The target is a protein from Pseudomonadota, described as an apoptosis-inducing membrane protein, and the sequence used may be one domain of it. The binding site combines a largely nonpolar helical face, a neighbouring strand and nearby loops, bordered by acidic side chains.

Target sequence: MAKYITLDTANDGNVHINTDQILYAETASSTAGDIYLSNGTHKLTVTGTGLTSGFAENVNTALVTAAETSWTNAAVAVSKDGGLVFTSIAIGTV

Starting binder, a nanobody: QVQLQESGGGLVQAGGSLRLSCAASGSIDRSYAMGWYRQAPGKQRELVAVIFLSRTYYADSVKGRFTISRDNAKNTVYLQMDSLRPEDTAVYYCNAQNLVRGGPSYWGQGTQVTVSS

In silico complex, binder last:
Amino acid sequence: MAKYITLDTANDGNVHINTDQILYAETASSTAGDIYLSNGTHKLTVTGTGLTSGFAENVNTALVTAAETSWTNAAVAVSKDGGLVFTSIAIGTV
Amino acid sequence: QVQLQESGGGLVQAGGSLRLSCAASGSIDRSYAMGWYRQAPGKQRELVAVIFLSRTYYADSVKGRFTISRDNAKNTVYLQMDSLRPEDTAVYYCNAQNLVRGGPSYWGQGTQVTVSS
């Protein structure tokens, strides 16, 4: 069964991303975070605020949690712990 | 602390194969991305392959020829190198980084791979 992480964004709603398509995440700045995709060509850029307080860590934790879950539960919410705000998500080129 | 030890390098003819191993000491779990980098003389170190949670990425120059894999029970990551070319000649370095907690990358000392024509 496919597993997802979800990001609750102000502009794009609650976005579901299939974990099979994700390599891992990195924090780019306080207002931008990148989720690198497994194809090696594209990334998702998350626009927000407070992202240096744990964007990469929170996304990568959700990926580990999704991989460790023995349930058929397919979705793990990305935590906003640290005061993170997610505003929007756009696809880009690495 | 994590310490990484590469092995399996050597001299091989073009078209041949090698398998590199990187044994980790210390606690490596699913939170770590593990990878291989290489550095040829006079060039900057470049990413070859990375694995995180069974997901892999390869540099375009090695895609289809190299395969990264990981044995969590042995705390070991491998690089299977097939169809080797003289351009693959380099020192190959193992890397590990905790992507959940962050912190420093850990590097091995490197293993020489030399591909003769």
């Amino acid at each position: 069964m496919a597993k997802y992480i979800t990001l609750d964004t102000a502009n794009d709603g609650n976005v579901h991303i299939n974990t099979d398509q994700i390599l891992y995440a990195e924090t780019a700045s306080s207002t931008a975070g990148d989720i690198y995709l497994s194809n090696g060509t594209h990334k998702l850029t998350v626009t927000g605020t407070g992202l240096t307080s744990g964007f990469a860590e929170n996304v990568n934790t959700a990926l580990v949690t999704a991989a460790e879950t023995s349930w058929t539960n397919a979705a793990v919410a990305v935590s906003k712990d640290g005061g993170l705000v997610f505003t929007s998500i756009a696809i880009g080129t690495v | 602390q994590v310490q990484l030890q590469e092995s399996g390098g050597g001299l091989v003819q073009a078209g041949g194969s090698l398998r590199l191993s990187c044994a980790a000491s210390g606690s490596i779990d699913r939170s770590y991305a593990m990878g291989w980098y290489r550095q040829a003389p006079g060039k900057q170190r470049e990413l070859v392959a990375v694995i995180f949670l069974s997901r892999t990425y390869y540099a375009d120059s090695v895609k289809g020829r190299f395969t990264i894999s990981r044995d969590n029970a042995k705390n070991t990551v491998y690089l299977q190198m097939d169809s080797l070319r003289p351009e693959d000649t380099a020192v190959y370095y193992c890397n590990a980084q905790n992507l959940v907690r962050g912190g420093p990358s850990y590097w091995g000392q490197g293993t020489q791979v030399t591909v003769s024509s």

Numbering runs sequentially along each chain, without an antibody scheme. All structures and binding changes here are computed, and none is measured in the laboratory. Each variant makes its swaps in the reference, the best binder so far, and is compared with it.

For the glutamine 97 to arginine variant, the interface is predicted to bind far better. This CDR3 glutamine has no stable partner, whereas the longer, positively charged arginine forms a salt bridge with target Glu26 and a hydrogen bond to target Tyr24. The variant becomes the reference.

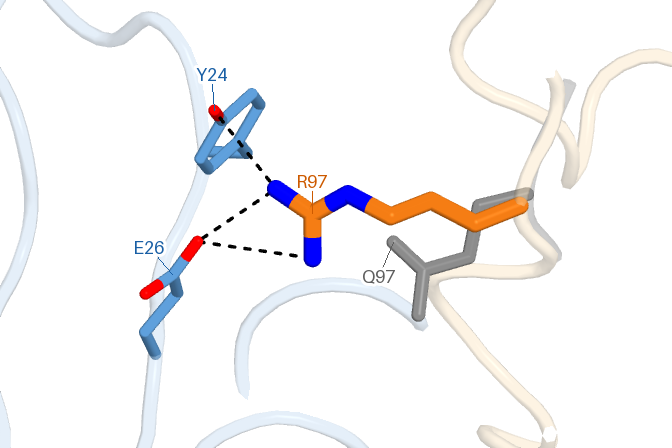
Glutamine 97 to arginine near target Tyr24 and Glu26, with the old side chain gray, the new one orange and target residues blue. Dashes in these pictures mark polar contacts in a single prediction; the description keeps to bonds found in a majority of the models.

The variant combining leucine 99 to isoleucine with glycine 102 to lysine is a stronger predicted binder. Isoleucine keeps leucine's contacts with target Tyr24 and Asn60. Lysine forms a salt bridge with target Glu57, which glycine only grazes, and a hydrogen bond to the target's Thr52 backbone. Charge pairing plausibly helps, although it is not isolated and binder Arg97 loses its hydrogen bond to target Tyr24. Both swaps are carried forward.

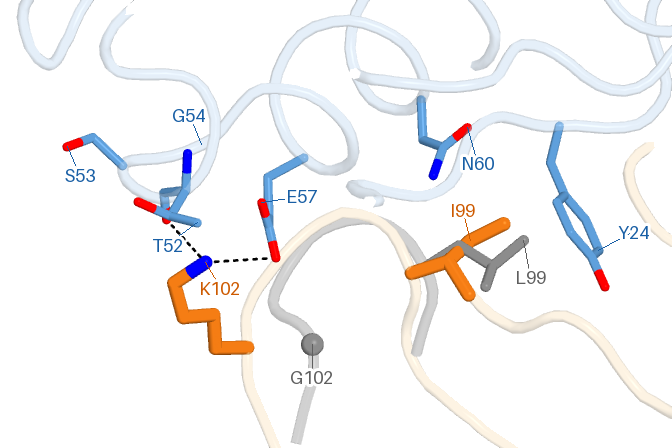
Leucine 99 to isoleucine and glycine 102 to lysine, with target Tyr24, Thr52, Glu57 and Asn60.

For arginine 55 to asparagine with lysine 102 to tyrosine, the computed effect is unfavorable. Asparagine, in CDR2, retains hydrogen bonds to the target backbone at Thr19 and Ile22 and adds another at Asp20. The uncharged tyrosine finds no lasting partner, so the lost salt bridge to target Glu57 is a likely cost.

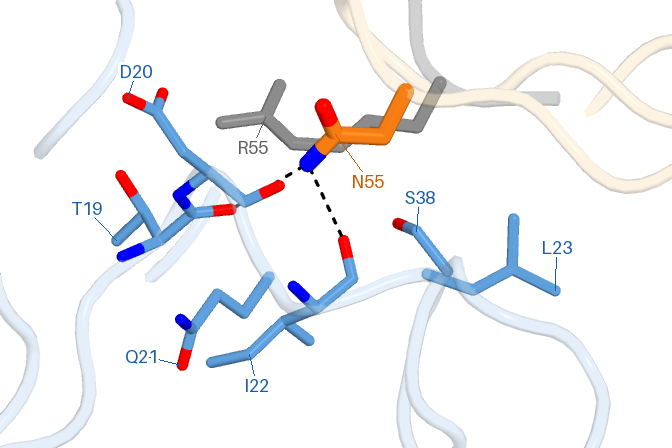
Arginine 55 to asparagine beside target Thr19, Asp20 and Ile22.

Leucine 53 to valine with isoleucine 99 to threonine likely leaves binding much the same. The shorter valine retains target Ala67 but loses Leu63 and Val64, and threonine leaves target Tyr24. A new hydrogen bond from binder Arg30 to the target's Ala67 backbone may compensate. The reference stands.

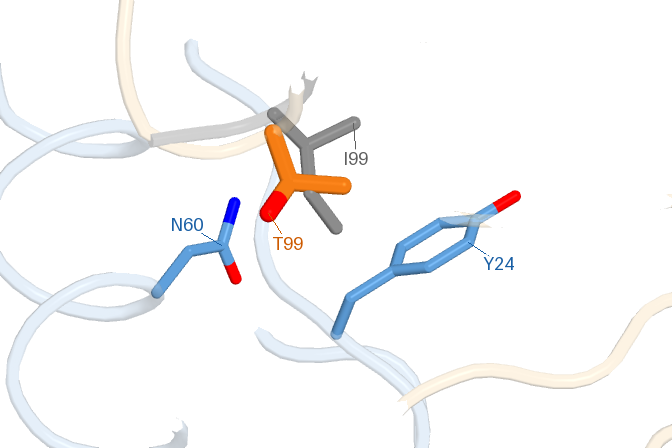
Isoleucine 99 to threonine beside target Tyr24 and Asn60.

With leucine 53 to tyrosine and arginine 55 to lysine, the modelled interface binds worse. Tyrosine gains a hydrogen bond to target Glu68 but gives up nonpolar contact with Leu63 and Val64, perhaps a poor exchange. Lysine preserves arginine's backbone hydrogen bonds, while binder Val100 parts from target Thr61.

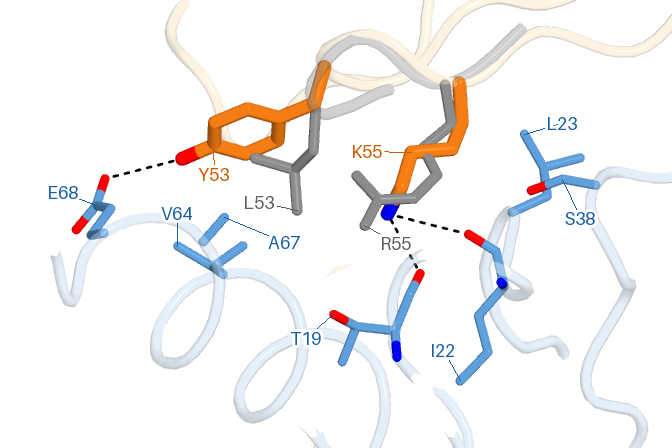
Leucine 53 to tyrosine and arginine 55 to lysine, with target Thr19, Ile22, Val64 and Glu68.

The variant carrying phenylalanine 52 to asparagine and arginine 55 to tyrosine is a far weaker predicted binder. It cannot be placed reliably on the target, so its contacts are unknown. In the reference, the phenylalanine rests against target Tyr24, Leu63 and Val64, a hydrophobic patch that a small amide would probably cover poorly.

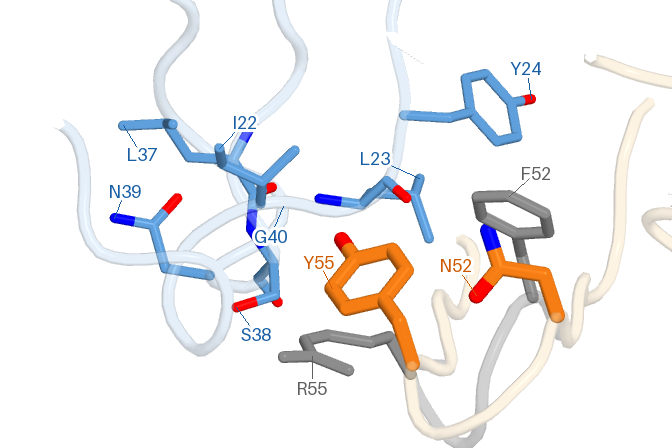
Phenylalanine 52 to asparagine and arginine 55 to tyrosine, laid onto the reference pose near target Leu23, Tyr24 and Ser38.

Valine 50 to arginine, phenylalanine 52 to arginine and arginine 97 to lysine are together judged strongly unfavorable in the model. Again no dependable pose emerges. Placing charges against target Leu23, Tyr24 and Leu63 may be costly, and lysine may not reproduce the salt bridge to Glu26, but these effects cannot be separated.

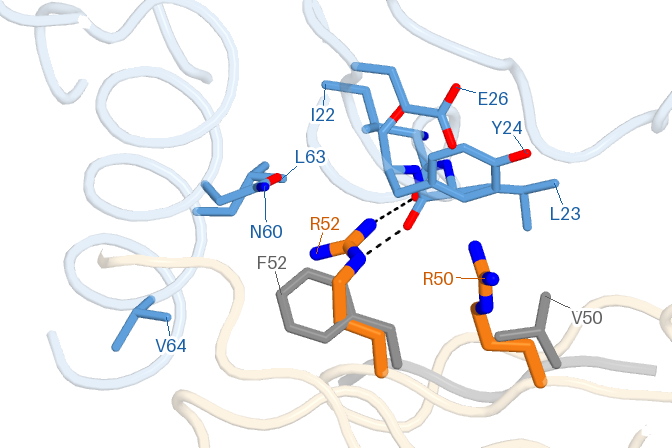
Valine 50 to arginine and phenylalanine 52 to arginine, with target Leu23, Tyr24 and Leu63.

Isoleucine 99 to tyrosine likely weakens binding. The ring keeps the contacts with target Tyr24 and Asn60, but its neighbours shift: binder Ala33, Phe52 and Leu53 lose target Tyr24, Leu63 and Ala67, respectively. This suggests that extra bulk here disturbs the surrounding fit.

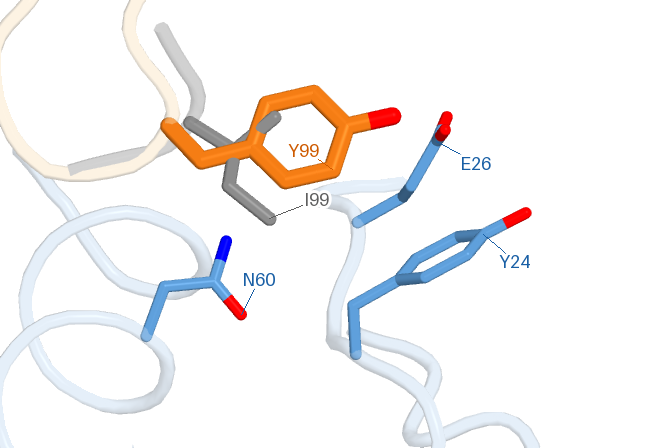
Isoleucine 99 to tyrosine among target Tyr24, Glu26 and Asn60.

For arginine 30 to glycine with leucine 53 to valine, predicted binding is far worse. The CDR1 arginine lies against target Val64 and Glu68, whereas glycine hardly reaches Val64, and valine again keeps only Ala67. Since this valine was tolerated alongside Arg30, trimming both residues may leave too little against the helix.

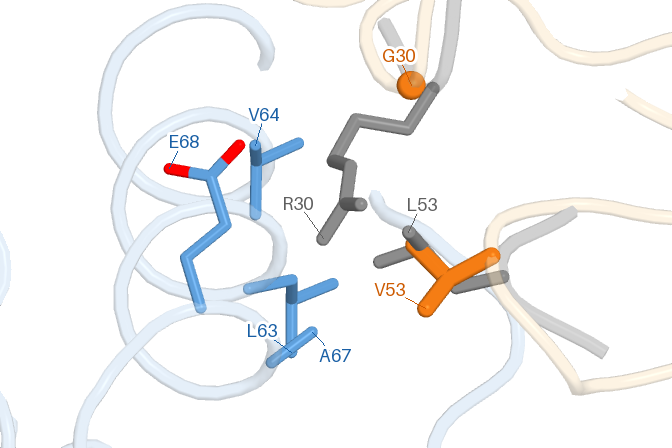
Arginine 30 to glycine and leucine 53 to valine, facing target Leu63, Val64, Ala67 and Glu68.

The arginine 30 to asparagine and arginine 55 to asparagine variant is predicted to bind more strongly. Binder Asn30 replaces packing with a hydrogen bond to target Glu68. Binder Asn55 still bonds to the target backbone at Thr19 and Ile22, showing that a neutral amide can fill that role. Neither swap can be credited alone, and both enter the reference.

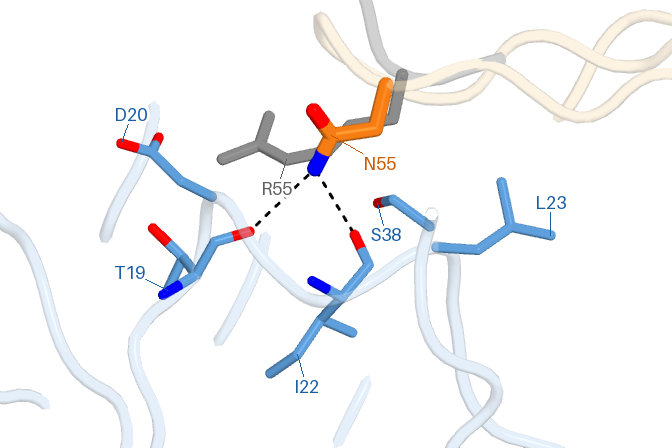
Arginine 55 to asparagine near target Thr19, Ile22 and Leu23.

The computed verdict on arginine 97 to asparagine is unfavorable. The short, neutral side chain loses the salt bridge to target Glu26 and finds no replacement. Like the original glutamine, it points to a need for charge and reach here.

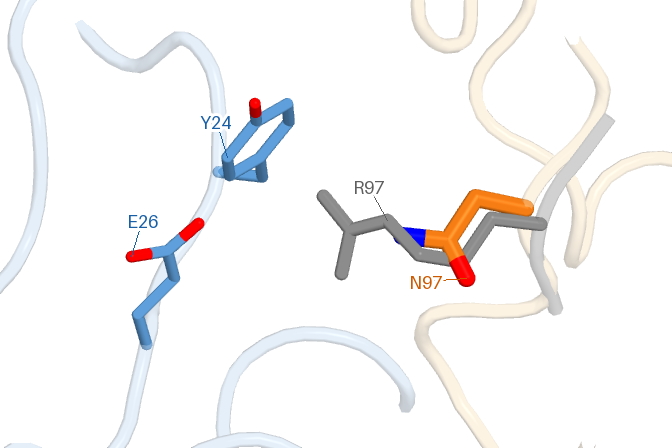
Arginine 97 to asparagine opposite target Tyr24 and Glu26.

Asparagine 55 to valine, tyrosine 57 to phenylalanine and isoleucine 99 to valine together likely change little. Binder Val55 trades backbone hydrogen bonds for packing against target Ile22, Leu23 and Ser38. Phenylalanine keeps target Leu23 and Gly40 without a hydroxyl, while binder Val99 holds target Asn60 but loses Tyr24. Gains and losses may cancel, and the reference stays.

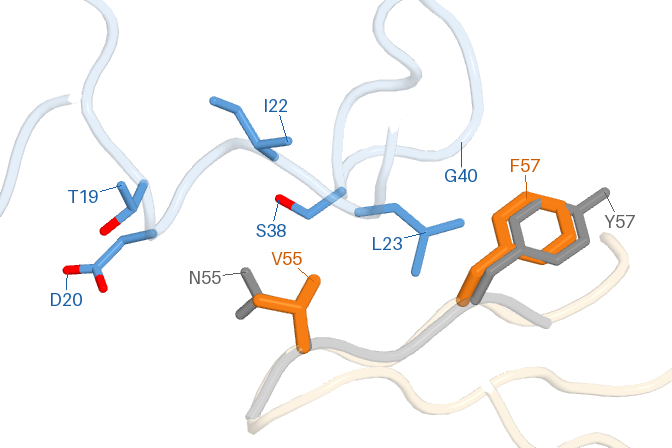
Asparagine 55 to valine and tyrosine 57 to phenylalanine, with target Ile22, Leu23, Ser38 and Gly40.

With asparagine 55 to aspartate, arginine 97 to glycine and valine 100 to leucine, the interface is expected to bind far worse. No trustworthy pose is obtained. Glycine cannot pair with target Glu26, aspartate would bring negative charge near target Asp20, and leucine adds bulk by target Asn60 and Thr61. Any of these could contribute.

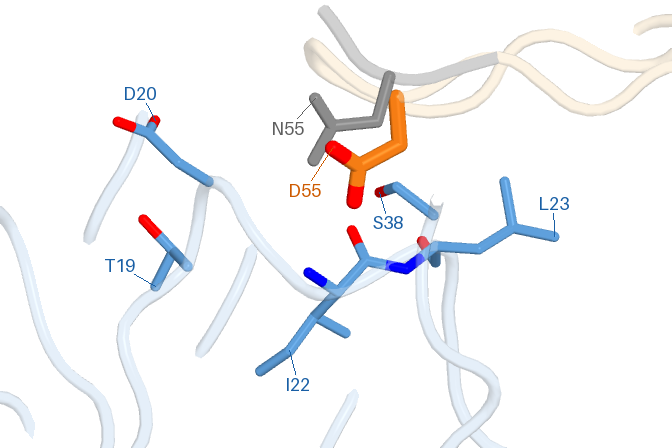
Asparagine 55 to aspartate, laid onto the reference pose near target Thr19, Asp20 and Ile22.

The variant with serine 54 to glycine, asparagine 55 to lysine and isoleucine 99 to leucine is a stronger predicted binder. Lysine keeps the hydrogen bond to the target's Thr19 backbone, loses that to Ile22, and lies against Asp20 and Leu23. Position 54 has no steady partner in either form, and the restored leucine matches isoleucine's contacts. The contacts do not clearly explain the gain, especially as lysine 55 also appeared in a weaker variant. All three swaps are retained.

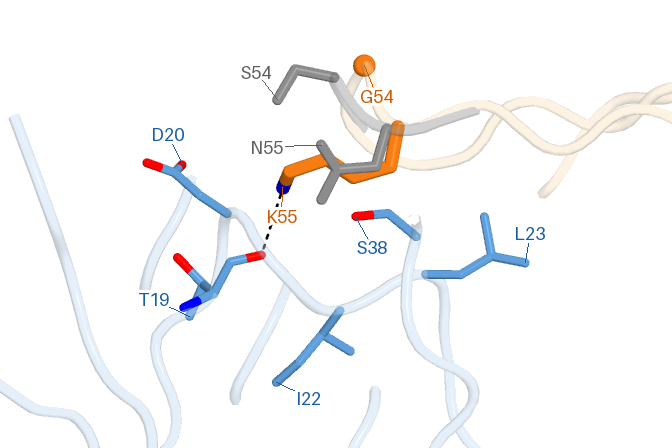
Serine 54 to glycine and asparagine 55 to lysine, beside target Thr19, Asp20 and Leu23.

For lysine 55 to phenylalanine, threonine 56 to phenylalanine and lysine 102 to asparagine, the prediction is strongly unfavorable. The pose is too uncertain to give contacts. The new rings may crowd the area around target Leu23 and Ser38, and asparagine cannot maintain the salt bridge to target Glu57.

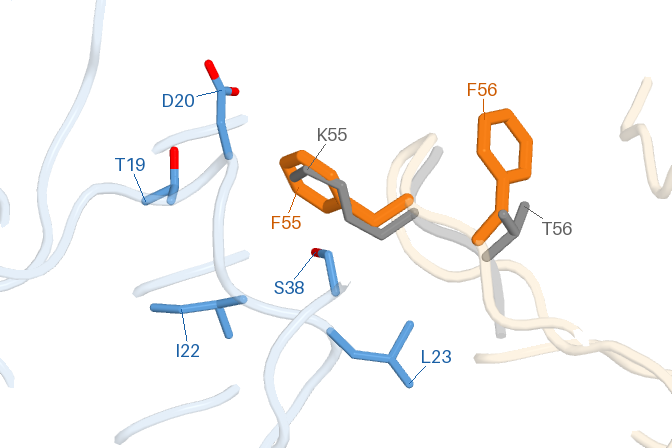
Lysine 55 to phenylalanine and threonine 56 to phenylalanine, near target Asp20, Leu23 and Ser38.

Leucine 99 to tyrosine with arginine 101 to asparagine likely binds far worse. Tyrosine retains target Tyr24 and Asn60, and position 101 only brushes target Glu57 before and after. The contacts leave the drop unexplained, although tyrosine 99 was also unfavorable alone.

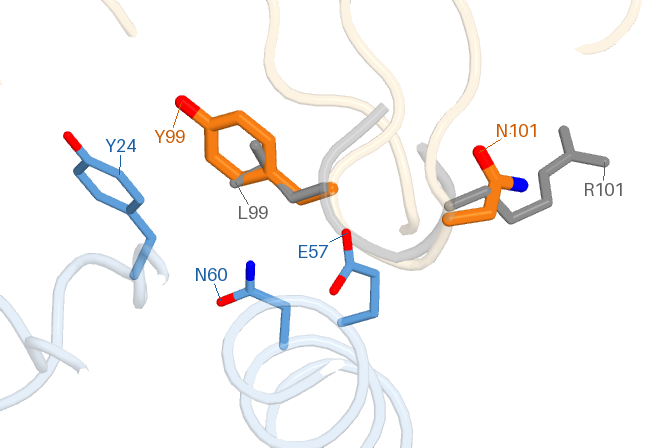
Leucine 99 to tyrosine and arginine 101 to asparagine, with target Tyr24, Glu57 and Asn60.

For leucine 53 to glycine with arginine 101 to tyrosine, modelled binding is far worse. Glycine abandons target Leu63 and Val64 and scarcely meets Ala67. Tyrosine stays peripheral, but binder Lys102 loses its hydrogen bond to the target's Thr52 backbone. Lost hydrophobic cover is a plausible cause, as is removing positive charge near target Glu57.

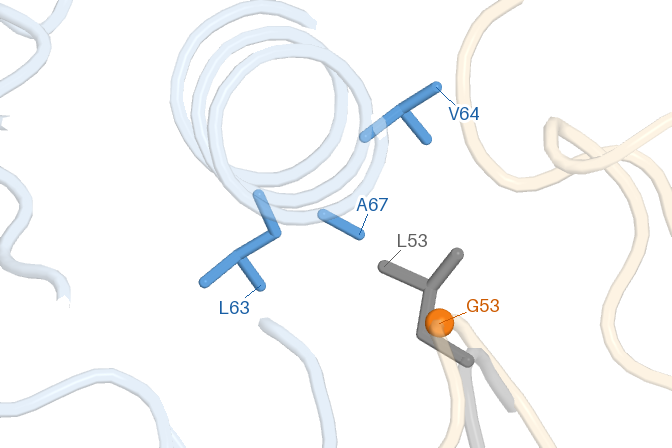
Leucine 53 to glycine opposite target Leu63, Val64 and Ala67.

The serine 31 to glycine variant is about equal to the reference in predicted binding. Either residue merely skims target Val64, so little is at stake, and the swap is not kept.

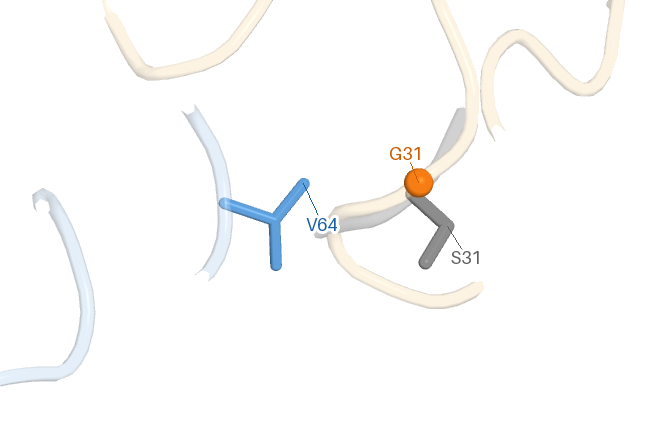
Serine 31 to glycine near target Val64.

The best design overall carries Asn30, Gly54, Lys55, Arg97 and Lys102, with position 99 back at leucine. It is predicted to bind far better than the starting nanobody, with a confidently modelled interface.

Final sequence: QVQLQESGGGLVQAGGSLRLSCAASGSIDNSYAMGWYRQAPGKQRELVAVIFLGKTYYADSVKGRFTISRDNAKNTVYLQMDSLRPEDTAVYYCNARNLVRKGPSYWGQGTQVTVSS

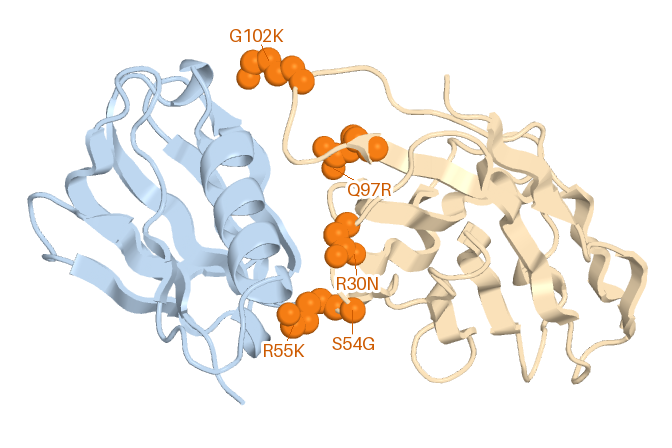
The final complex, with the target pale blue, the binder pale orange and side chains that differ from the start as orange spheres.

Against this target, the predictions favor a hydrophobic centre flanked by polar partners for acidic residues. Binder Phe52 and Leu53 cover the target's Tyr24, Leu63, Val64 and Ala67, while binder Tyr57 lies against target Leu23 and Gly40. An aliphatic residue at binder position 99 and Val100 meet the target around Asn60. Long cationic side chains suit position 97, facing target Glu26, and position 102, facing target Glu57. The evidence is firmest for Arg97, which was tested alone. Binder Asn30 offers a hydrogen bond to target Glu68, and position 55 accepts lysine, arginine, asparagine or valine, depending on the accompanying swaps.

The predictions disfavor losing the charge at binder position 97 or placing tyrosine at 99. On the weaker evidence of combined swaps, they also argue against polar or charged residues at 52, glycine at 30 or 53, aromatic or acidic residues at 55, and neutral replacements at 101 or 102.